How does a small helical protein grip a surface that mixes oily side chains, charged groups and exposed backbone, much of it in loops? That is the problem posed by this site on SufT, a bacterial auxiliary factor in Fe-S protein maturation. All structures and binding outcomes here are computed, with no measurements behind them.

Target: MTPDEKHALEESIINSLKTVYDPEIPVDVYELGLIYDVVIHDDASVYIKMTLTSPACPVAGTLPGEVEQKAAGVQGVKSAKVELTFEPPWDRTMMSEAAQLELGFM

Starting 75-residue minibinder: SRRARRVRRMMRILRKYKEPGEEIDFEKLEIVVRLVLRTAPSVEDFLEAFEGVLEKNFGGRARRILREFEEVLNQ

Each design carries one mutation of the parent sequence, meaning the best binder so far. Mutated residues are the binder's, and the residues they contact are the target's.

Problem. Thr39, in binder helix 2, rests against target Thr53 and Trp90. Does Thr39→Leu improve on the parent sequence?

Solution. No, predicted binding declines. The design has no reliable bound arrangement, so contacts cannot explain why, though leucine may be too large here.

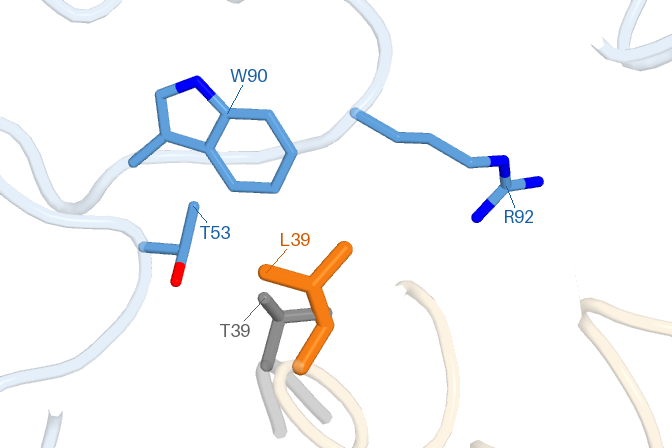
Thr39→Leu with target Thr53, Trp90 and Arg92, showing the old side chain in gray, the new in orange and target residues in blue. Here and below, any dashes link polar atoms that lie close in one sampled model; the description keeps to bonds found in a majority of the models.

Problem. Ala49, in helix 3, touches target Arg92. What is the net effect of Ala49→Arg?

Solution. A net loss in predicted binding. Again the binder cannot be placed with confidence. A long, positive side chain could both crowd and repel Arg92.

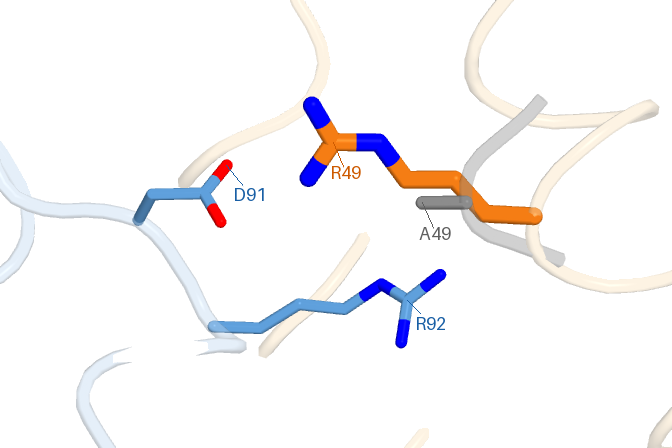
Ala49→Arg with target Asp91 and Arg92.

Problem. At the same contact with Arg92, is Ala49→Thr tolerated without loss of affinity?

Solution. Yes, with computed affinity about unchanged. Threonine keeps the packing and adds a hydrogen bond to Arg92, which may only repay the cost of displacing water. The parent sequence keeps alanine.

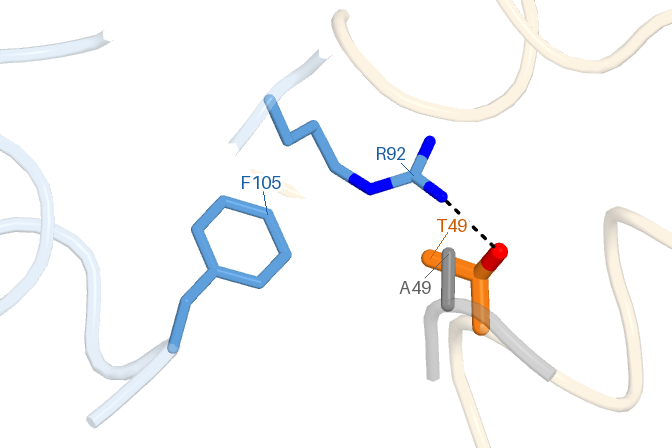
Ala49→Thr with target Arg92 and Phe105.

Problem. Ala40, in a binder loop, has no lasting contact with the target. How is binding affected by Ala40→Tyr?

Solution. Positively, by a large predicted margin, and the mutation is carried forward. Tyrosine hydrogen-bonds to Asp91 and to both the side chain and backbone of Arg92, while binder Thr39 loses touch with target Thr53. The rigid ring probably delivers its hydroxyl to partners beyond alanine's reach.

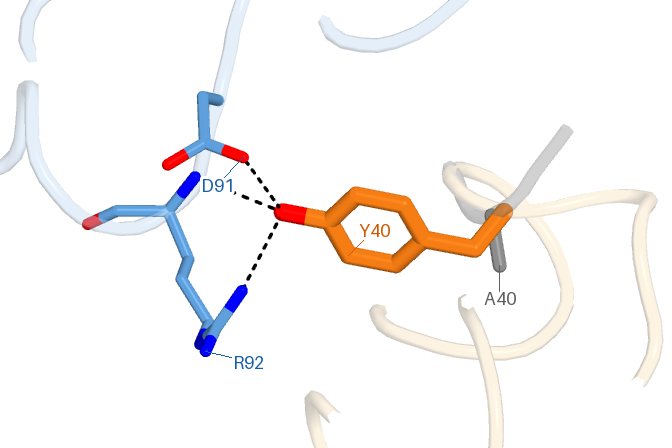
Ala40→Tyr with target Asp91 and Arg92.

Problem. Thr39 now leans only on target Trp90. Does Thr39→Ala make the design bind better?

Solution. Yes, modelled binding goes up, and Ala39 joins the parent sequence. Its methyl group is enough to keep the Trp90 contact. Together with the leucine result, this suggests a tight space suited to a small side chain.

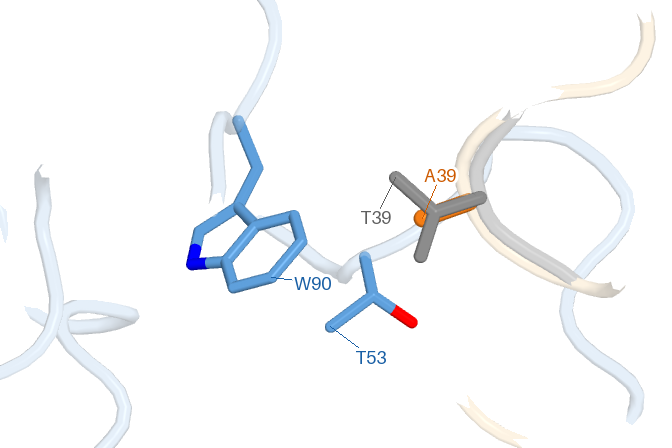
Thr39→Ala with target Thr53 and Trp90.

Problem. In this parent sequence, Tyr40 hydrogen-bonds to target Asp91 and the Arg92 backbone. Does Tyr40→Gln loosen the binder's hold?

Solution. Yes, the predicted hold is greatly reduced. Glutamine finds no stable partner, although binder Leu35 gains contact with target Met95. Glutamine can form hydrogen bonds, but is probably too short and flexible to maintain these.

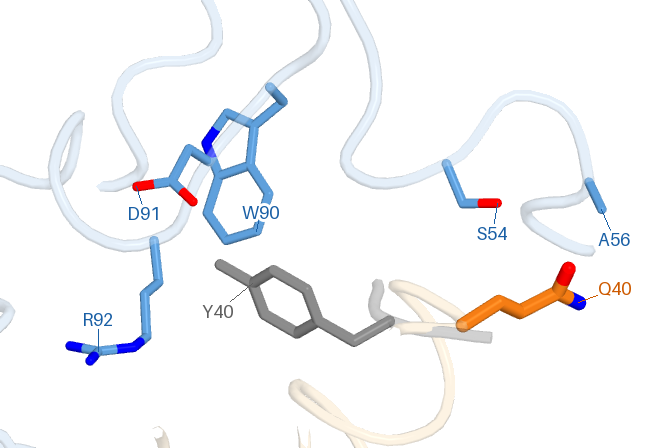
Tyr40→Gln with target Ser54, Ala56, Trp90, Asp91 and Arg92.

Problem. Val53, in binder helix 3, lies against target Phe105. Does the Val53→Pro design bind better than the parent sequence?

Solution. Yes, predicted binding improves, and proline is retained. It touches both Gly104 and Phe105. Binder Lys56 also reaches Gly104, and Tyr40 regains its bond to the Arg92 side chain. Proline often disrupts helices, but here its compact ring may seat the helix more snugly against the target loop.

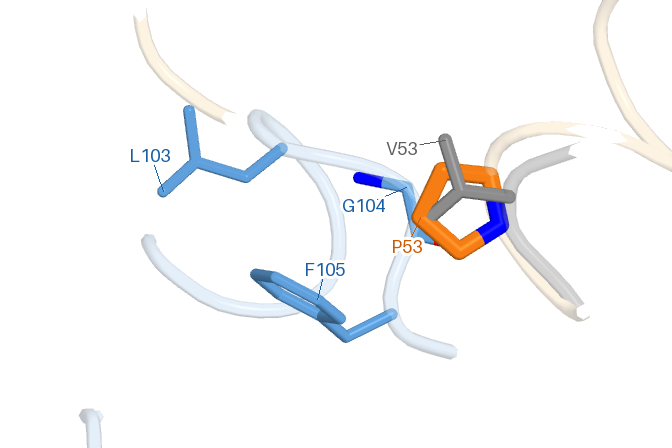
Val53→Pro with target Leu103, Gly104 and Phe105.

Problem. Ala49 still rests on target Arg92. What does Ala49→Tyr do to binding overall?

Solution. It brings a large predicted loss. The new ring contacts Arg92, while binder Tyr40 loses its bond to that side chain and gains packing against Trp90. Bulk at position 49 seems to disturb the neighbouring hydrogen bonds.

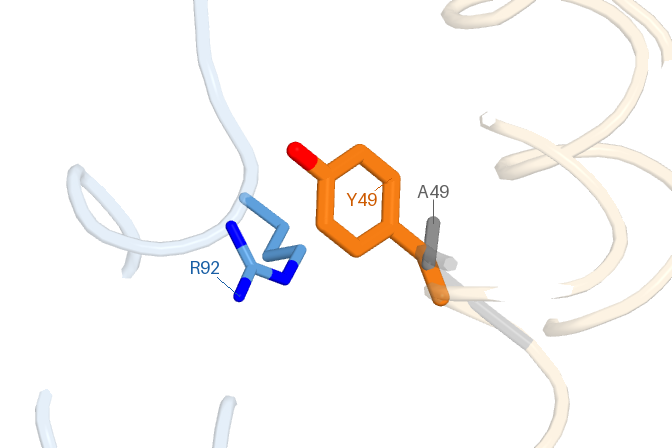
Ala49→Tyr with target Arg92.

Problem. Can that same spot against Arg92 accept Ala49→Ile without losing affinity?

Solution. No, computed affinity falls. Isoleucine touches both Arg92 and Phe105, but binder Tyr40 trades its bond to the Arg92 side chain for simple packing. The extra nonpolar contact apparently cannot make up for this disturbance.

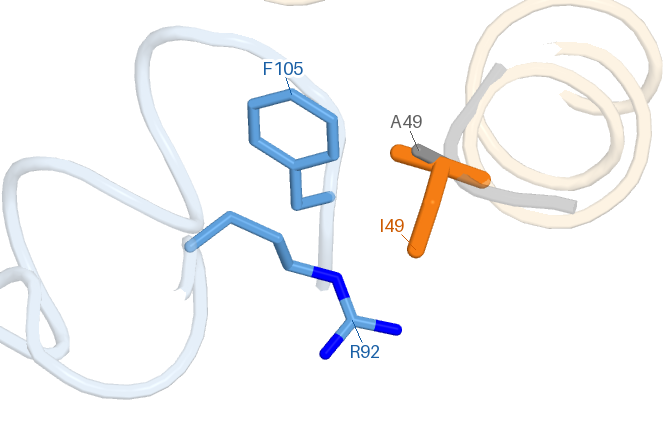
Ala49→Ile with target Arg92 and Phe105.

Problem. Pro53 sits against target Gly104 and Phe105. How does Pro53→Tyr affect binding?

Solution. Negatively, in the prediction. Tyrosine keeps both contacts and bonds to the Leu103 backbone, and binder Ala49, Lys56 and Asn57 gain contacts too. However, binder Lys28 loses its salt bridge to Glu102, Leu35 its packing against Phe105, and Tyr40 its bond to the Arg92 side chain. The large ring may shift the binder, exchanging useful contacts for poorer ones.

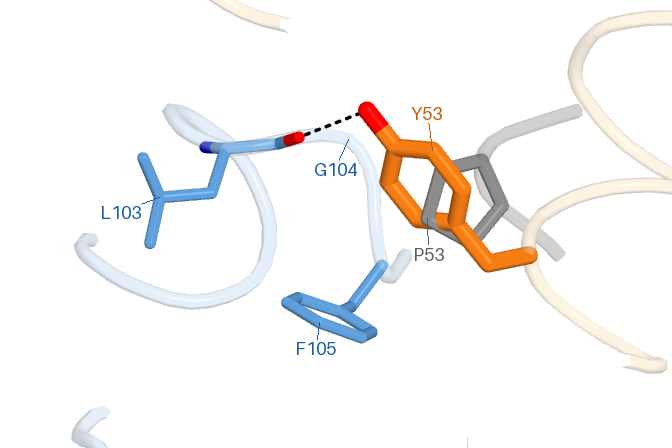
Pro53→Tyr with target Leu103, Gly104 and Phe105.

Problem. Arg3, in helix 1, forms a salt bridge with target Glu24. Does Arg3→His strengthen binding?

Solution. No, predicted binding stays about the same, and arginine remains. Histidine hydrogen-bonds to Glu24 instead, suggesting that a full positive charge is unnecessary here.

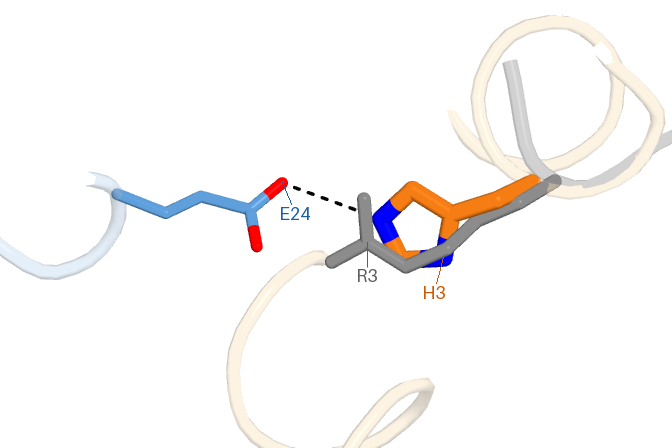
Arg3→His with target Glu24.

Problem. Tyr40 hydrogen-bonds to target Asp91 and to the side chain and backbone of Arg92. Does Tyr40→Phe reduce the binder's hold?

Solution. Yes, the modelled hold is far weaker. Phenylalanine only grazes Arg92. Elsewhere, binder Arg38 gains contact with Ile25, and binder Arg34 loses packing against Glu24. Since only the hydroxyl is removed, its hydrogen bonds probably supply most of tyrosine's benefit.

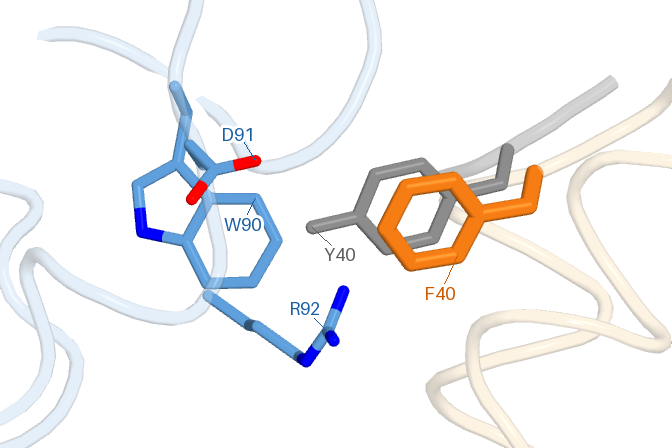
Tyr40→Phe with target Trp90, Asp91 and Arg92.

Problem. Lys56, in helix 3, touches target Gly104 and hydrogen-bonds to the Met106 backbone. Is binding improved in the Lys56→Ala design?

Solution. No, it is predicted to decline. Alanine keeps neither contact, presumably because they require lysine's length and terminal amino group.

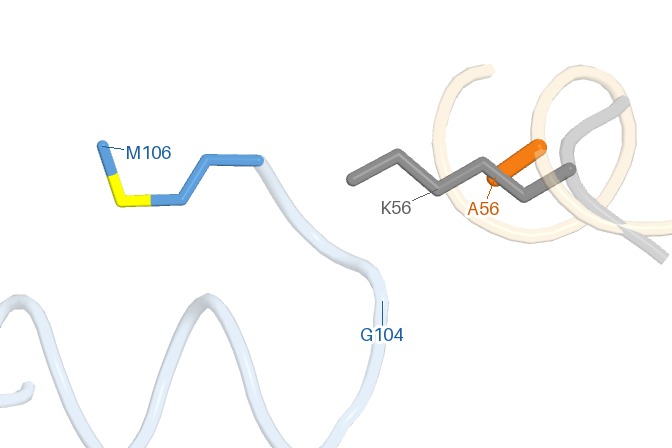
Lys56→Ala with target Gly104 and Met106.

Problem. Arg3 still pairs with target Glu24. What is the net effect of Arg3→Gly?

Solution. Essentially none on computed binding, so the parent sequence stands. Glycine makes no persistent target contact. As with histidine, the result suggests that this salt bridge contributes little.

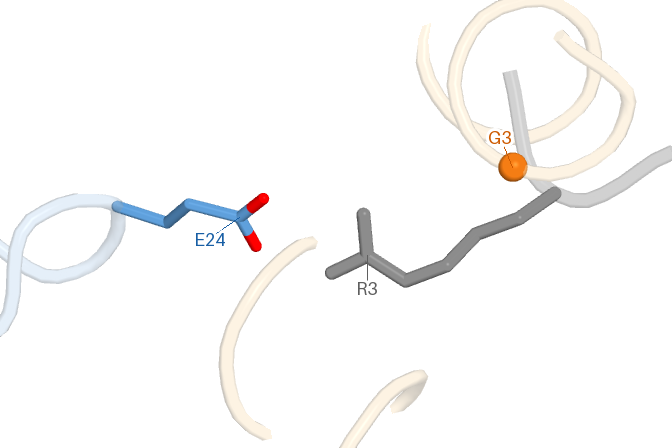
Arg3→Gly with target Glu24.

Problem. Ile31, in helix 2, contacts target Pro26 in the current parent sequence. Is Ile31→Trp tolerated?

Solution. Yes, and predicted affinity even improves, so the mutation is kept. Tryptophan spans Ile25 and Pro26, and binder Tyr40 gains contact with Trp90. Binder Lys28 and Arg34 lose packing against Leu103 and Glu24, respectively. The broad indole ring likely buries enough nonpolar surface to outweigh those losses.

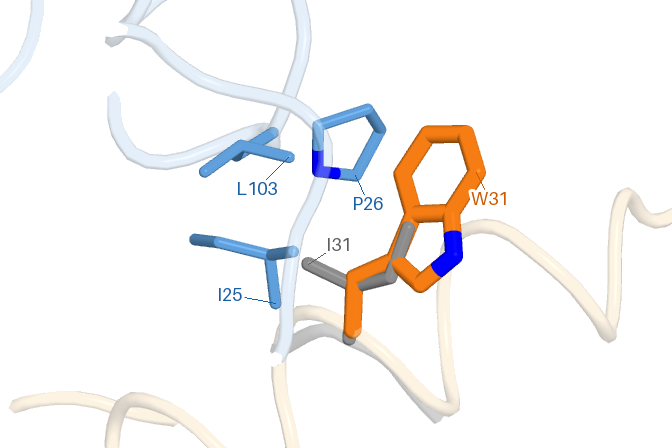
Ile31→Trp with target Ile25, Pro26 and Leu103.

Problem. Arg38, in helix 2, forms salt bridges with target Asp22 and Glu24, hydrogen-bonds to Thr53 and touches Cys57, while its backbone bonds to Ser54. Does Arg38→Asp weaken the hold?

Solution. Yes, the expected hold is reduced. Of those contacts only the backbone bond survives, and aspartate puts a negative charge near Glu24. Binder Tyr40 also shifts its packing from Trp90 to Arg92. Replacing attraction with repulsion is the likely cause.

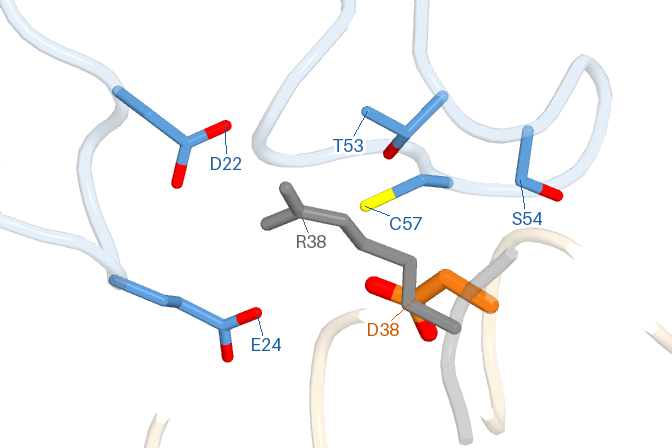
Arg38→Asp with target Asp22, Glu24, Thr53, Ser54 and Cys57.

The best design combines Ile31→Trp, Thr39→Ala, Ala40→Tyr and Val53→Pro. It is predicted to bind far better than the starting sequence, with a confidently modelled interface.

Best design: SRRARRVRRMMRILRKYKEPGEEIDFEKLEWVVRLVLRAYPSVEDFLEAFEGPLEKNFGGRARRILREFEEVLNQ

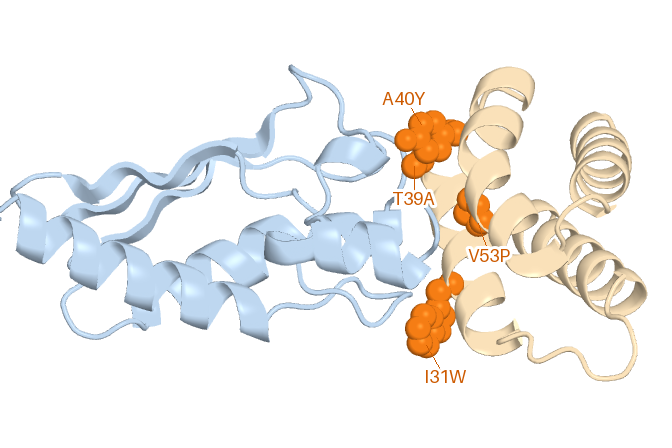
The whole final complex, with the target in pale blue, the binder in pale orange and side chains that differ from the start as orange spheres.

Above all, the predictions favor tyrosine at binder position 40, where it seems to need both reach and a hydroxyl to engage target Asp91 and Arg92. They also favor arginine at 38 facing acidic Asp22 and Glu24, tryptophan at 31 over Ile25 and Pro26, and compact proline at 53 with lysine at 56 along the target loop from Gly104 to Met106. Binder Val32, Leu35 and Val36 provide nonpolar packing around target Phe105, and binder Lys28 and Arg34 add salt bridges, though none of these is varied here. Position 3 appears permissive.

Positions 39 and 49 do best with small side chains, and alanine serves at both. The predictions argue against bulk there, tyrosine at 53, negative charge at 38, and new contacts that come at the expense of Tyr40's hydrogen bonds.